Changing the side chains of a minibinder for a bacterial target

The target is a bacterial transforming growth factor-induced protein-like protein, or possibly one domain of it. Its site spans helices and loops, mixing alanines and larger nonpolar residues with charged ones.

Target sequence: MRRIAFGLIGTAMFATAGSAMAANIVQTAEQAGSFTTLLAAAQAAGLADALSGPGPLTVFAPTDEAFAALPEGTVENLLKPENKDQLVAVLSYHVVGSQITSDMIAEGTTEVETLKASGDRAIMVTRTAAGVTVDGATVVSADIRADNGVIHVIDKVILPSD

Starting minibinder, 83 residues: QPSREAMKQRVDDLQYTYLRALIASVRALKRGRSPEEAMREVREMFRELERDPELRPYVPEFRRQFLRDFYAVLRRLARERQQ

All structures and outcomes here are computed predictions, unverified by experiment. Every change is in the binder, and each mutant is compared with the template, the best design so far.

Problem 1. Binder Arg76, in helix 3, touches target Ser34 and forms salt bridges with Asp64 and Glu65. Would you keep R76K or drop it?

Solution. Drop it; predicted binding suffers. The mutant has no reliable placement on the target. Lysine retains the charge, so arginine's broader, branched tip may be what serves both acids.

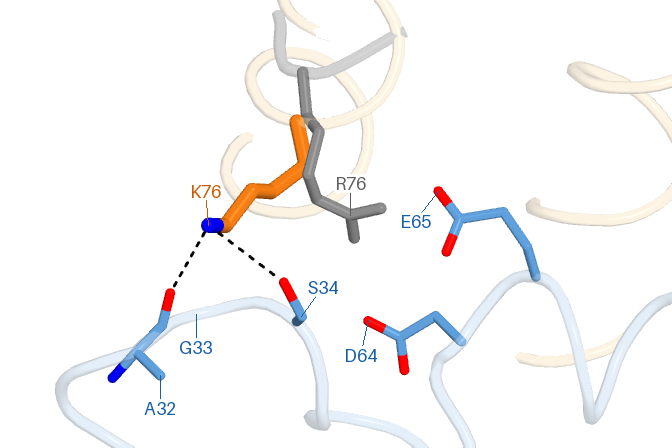
R76K near target Ser34, Asp64 and Glu65, with the old side chain gray, the new one orange and target residues blue. Dashes in these pictures mark polar contacts in a single prediction; the discussion ignores those that don't recur across predictions.

Problem 2. Binder Gln15, in helix 1, rests against target Ala44. Does Q15K improve or worsen binding?

Solution. It greatly worsens predicted binding, leaving no trustworthy contacts to inspect. A positive charge may be poorly accommodated against nonpolar alanine.

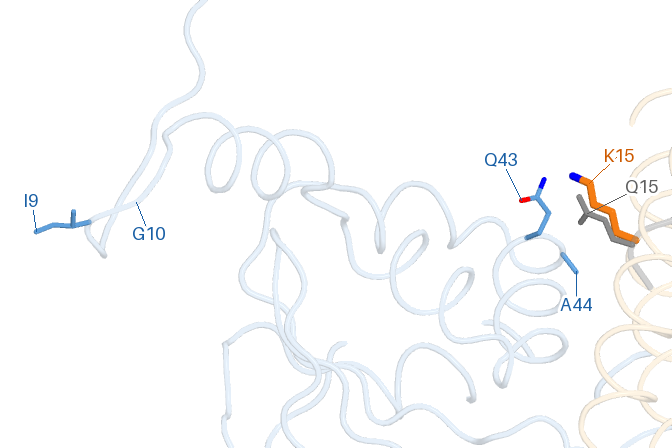
Q15K with target Gln43 and Ala44.

Problem 3. In binder helix 3, Gln65 grazes target Arg3 and Ile9, while Leu77 lies against target Glu65. Evaluate Q65N with L77N: better binder, worse or equivalent?

Solution. A far worse binder is predicted, with an uncertain position. Asparagine might be too short at 65 or too polar at 77; the two effects cannot be separated.

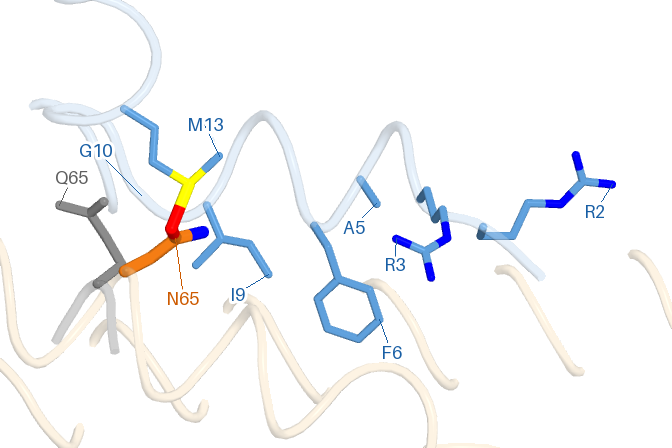
Q65N with target Arg3, Phe6 and Ile9.

Problem 4. Binder Ile23, in helix 1, nestles against target Thr37, Phe67 and Val75. Binder Phe62, in helix 3, has no consistent target contact. Report the expected outcome of I23M with F62V.

Solution. Binding is likely much impaired relative to the template, and no dependable complex emerges. Flexible methionine may fit this patch less snugly, or losing the phenylalanine ring may unsettle the binder.

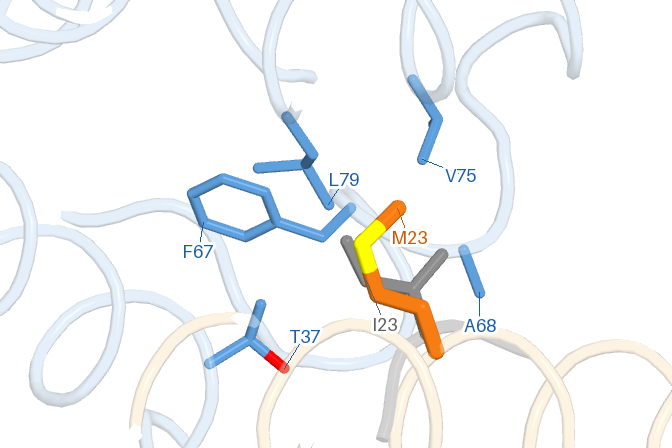
I23M, overlaid on the template's pose, with target Thr37, Phe67 and Val75.

Problem 5. In binder helix 1, Asp13 brushes target Pro81, and Leu19 contacts target Thr37, Ala40, Ala41 and Leu79. Would you keep or drop D13Y with L19V?

Solution. Keep it; predicted binding improves, and this becomes the template. Tyr13 still only brushes Pro81, while Val19 retains leucine's partners except Thr37. Binder Leu22 also loses Thr37, and binder Tyr16 gains target Lys80 and Lys84. The smaller valine may let the helix settle differently, though either change could supply the benefit.

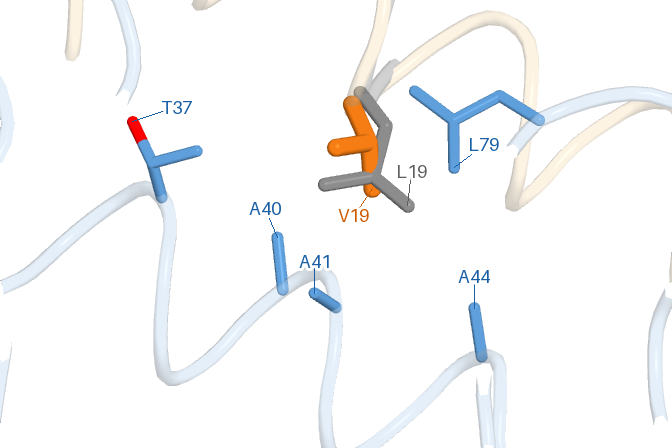
L19V with target Thr37, Ala40, Ala41 and Leu79.

Problem 6. Binder Tyr16, in helix 1, now touches target Ala44, Leu79, Lys80, Pro81, Lys84 and Leu87. Can you tell whether Y16M improves or worsens binding?

Solution. It improves predicted binding and joins the template. Met16 retains Leu79, Pro81 and Lys84, and binder Asp12 now reaches that lysine too. A flexible nonpolar chain plausibly fits here better than a rigid ring, despite touching less of the target.

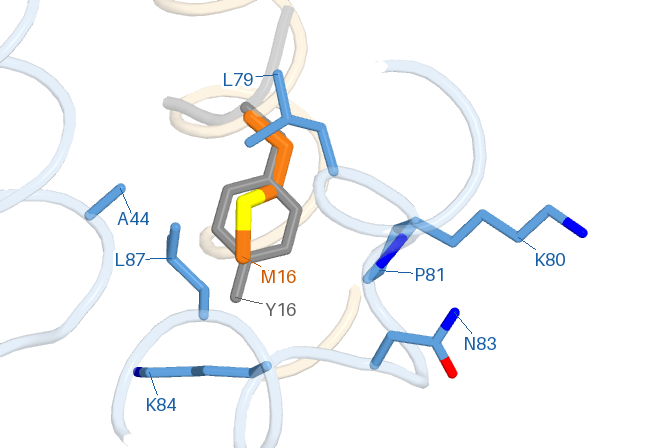
Y16M with target Leu79, Pro81 and Lys84.

Problem 7. In binder helix 1, Gln9 skims target Pro81, and Met16 meets target Leu79, Pro81 and Lys84. Evaluate Q9F with M16V: better, worse or equivalent?

Solution. Far worse in the prediction, with no convincing bound arrangement. Valine may lack methionine's reach, although the bulky Phe9 could also be responsible.

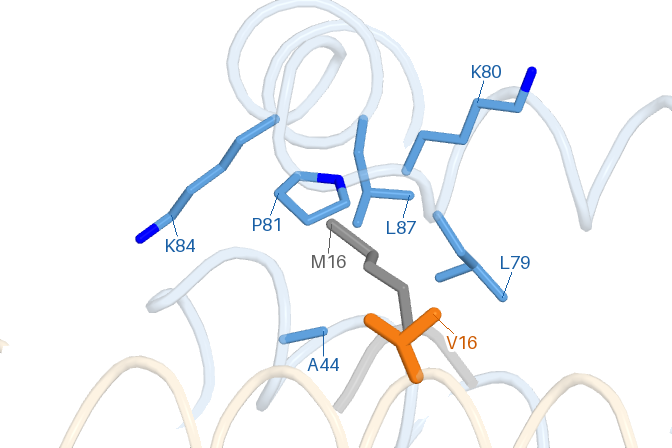
M16V with target Leu79, Pro81 and Lys84.

Problem 8. M16I alone replaces the same binder methionine, against target Leu79, Pro81 and Lys84. What outcome do you expect relative to the template?

Solution. Predicted binding is severely impaired, and the new contacts are unresolved. Being nonpolar is evidently insufficient. Isoleucine and valine both branch beside the backbone and reach less far than methionine or tyrosine, which suggests that shape matters here.

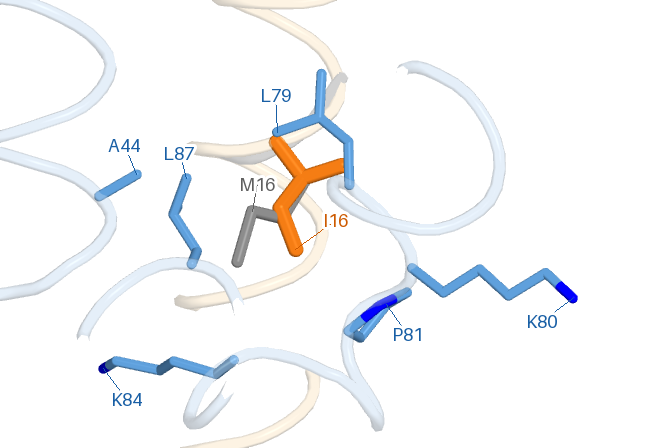
M16I, overlaid on the template's pose, with target Leu79, Pro81 and Lys84.

Problem 9. Binder Arg27, in helix 1, hydrogen-bonds to the backbone of target Ala68 and Leu70. Binder Asp69, in helix 3, touches target Thr36. Would you keep or drop R27M with D69Q?

Solution. Drop it; modelled binding suffers badly, with no clear placement. Methionine's side chain cannot donate those hydrogen bonds, a plausible cause, though D69Q may contribute.

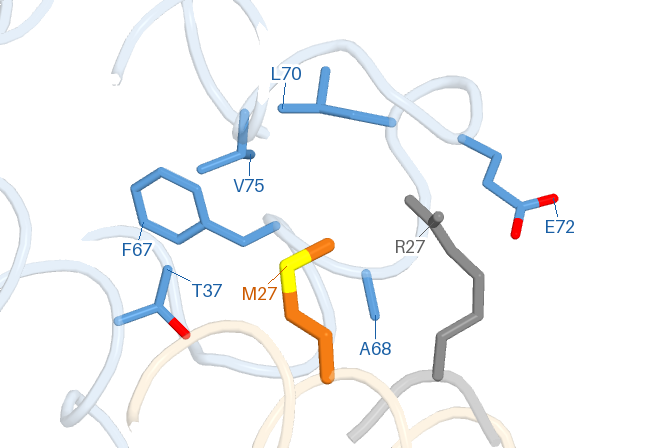
R27M with target Ala68, Leu70 and Glu72.

Problem 10. Binder Tyr13, in helix 1, sits against target Pro81 in the current template. Binder Glu61, in helix 3, has no lasting target contact. Does Y13F with E61D improve or worsen binding?

Solution. The pair sharply worsens predicted binding and leaves the pose uncertain. The contacts do not explain so large an effect from removing a hydroxyl and shortening an acid.

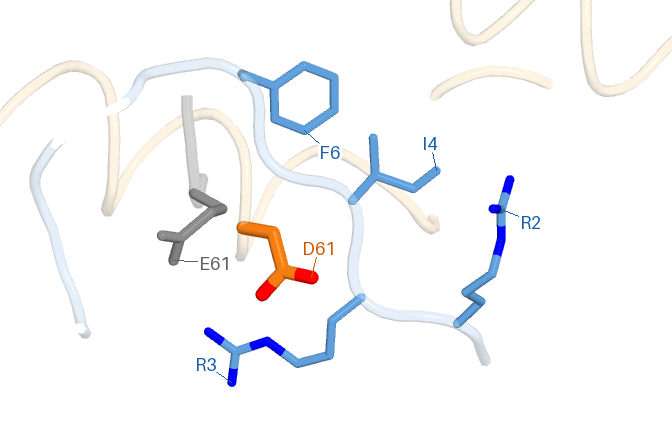
E61D with target Arg2, Arg3, Ile4 and Phe6.

Problem 11. Binder Val26, in helix 1, leans on target Asp64 and Ala68, and binder Asp69 on target Thr36. Evaluate V26K with D69N: better, worse or equivalent?

Solution. A much worse binder is expected, and it cannot be placed reliably. Although lysine complements Asp64 in charge, it may be too long for this spot. Neutralizing binder Asp69 is another possible cause.

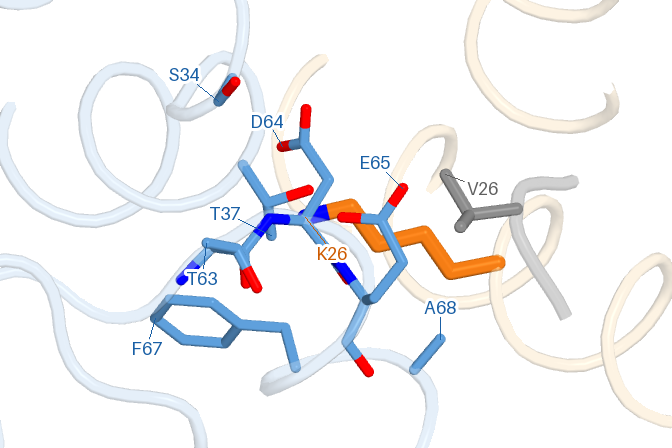
V26K, overlaid on the template's pose, with target Asp64, Glu65 and Ala68.

Problem 12. In binder helix 1, Tyr18 touches target Ala40, and Val19 covers target Ala40, Ala41 and Leu79. Report the expected outcome of Y18F with V19D.

Solution. Predicted binding falls far below the template's, without a credible pose. Burying aspartate's charge among nonpolar residues is probably costly, though Y18F is not tested separately.

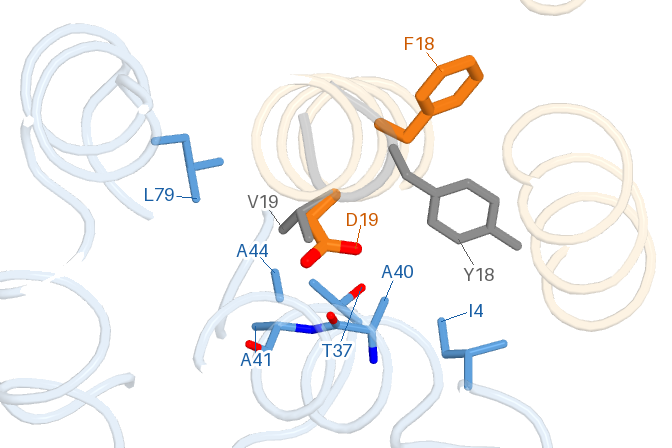
V19D and Y18F, overlaid on the template's pose, with target Ala40, Ala41 and Leu79.

Problem 13. Binder Arg27 bonds to the target backbone at Ala68 and Leu70, while binder Glu61 lacks a regular target partner. Would you keep or drop R27M with E61P?

Solution. Drop it; computed binding suffers greatly, and the complex is ill-defined. Both R27M mutants fare poorly, which hints that the hydrogen bonds matter. Neither isolates that change, however, and proline could disrupt helix 3.

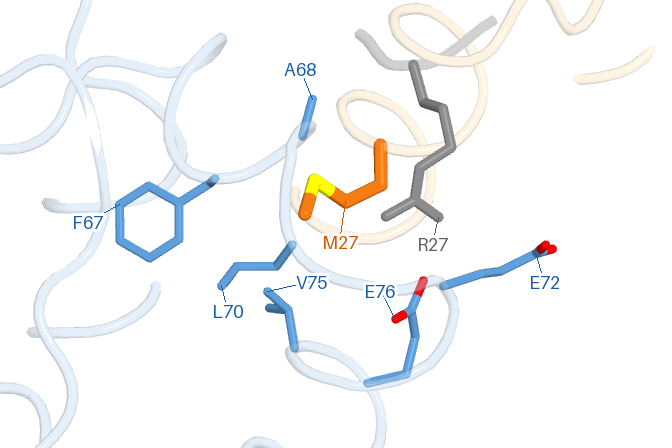
R27M with target Phe67, Ala68 and Leu70.

Problem 14. Binder Asp12, in helix 1, touches target Pro81 and Lys84, forming a salt bridge with the latter. Binder Val73, in helix 3, grazes target Thr36 and Asp64. Does D12E with V73I improve or worsen binding?

Solution. It improves predicted binding, and both changes enter the template. Glu12 keeps the bridge but leaves Pro81, while Ile73 makes the same faint contacts as valine. Binder Phe62 gains target Phe6, and binder Tyr18 eases off target Ala40. Glutamate's extra reach may suit the bridge, and both new residues generally favor helices more than the old, but neither earns the credit alone.

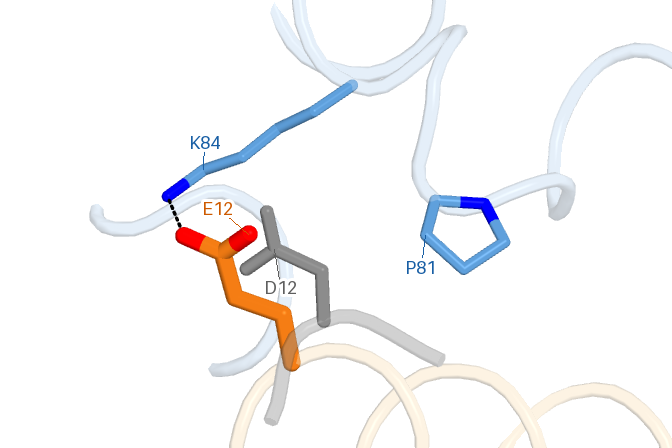
D12E with target Pro81 and Lys84.

Problem 15. Binder Tyr18 now only skims target Phe6 and Ala40, while binder Val19 still covers target Ala40, Ala41 and Leu79. Evaluate Y18I with V19L: better, worse or equivalent?

Solution. A far worse binder is predicted, with no settled pose. The starting design accommodates Leu19, so leucine's size is an incomplete explanation. It may conflict with the later changes, or isoleucine may be a poor substitute for Tyr18.

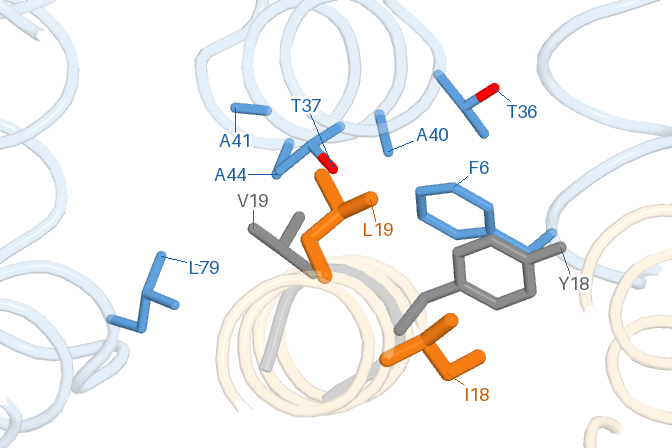
V19L and Y18I, overlaid on the template's pose, with target Phe6, Ala40, Ala41 and Leu79.

The best design is the mutant from Problem 14, carrying D12E, D13Y, Y16M, L19V and V73I. It is predicted to bind far better than the start, with a confidently modelled interface.

Final sequence: QPSREAMKQRVEYLQMTYVRALIASVRALKRGRSPEEAMREVREMFRELERDPELRPYVPEFRRQFLRDFYAILRRLARERQQ

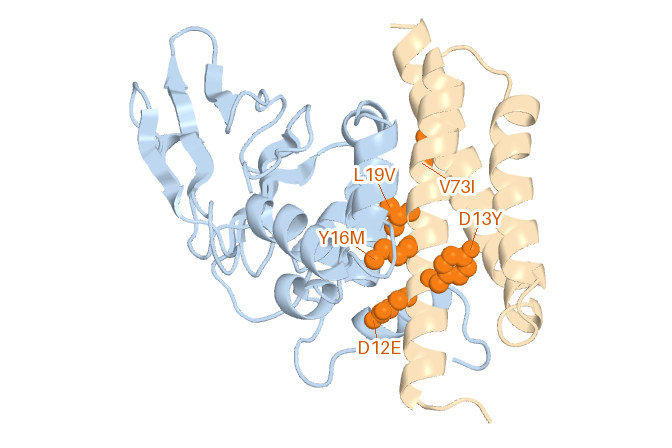
The final complex, with the target pale blue, the binder pale orange and side chains that differ from the start as orange spheres.

The predictions favor a nonpolar stripe along binder helix 1. Long, flexible Met16 meets target Ala44, Leu79, Lys84 and Leu87 in the final model; compact Val19 covers target Ala40, Ala41 and Leu79; and Ile23 meets target Thr37, Phe67 and Val75. Around this stripe they favor neutral Gln15 and well-placed charges: binder Glu12 by target Lys84, binder Arg27 at the target backbone, and binder Arg76 reaching from helix 3 to target Asp64 and Glu65.

Single changes argue against lysine at binder positions 15 and 76 and isoleucine at 16. Paired changes warn, less conclusively, against valine at 16, aspartate at 19, lysine at 26, and methionine at 23 or 27.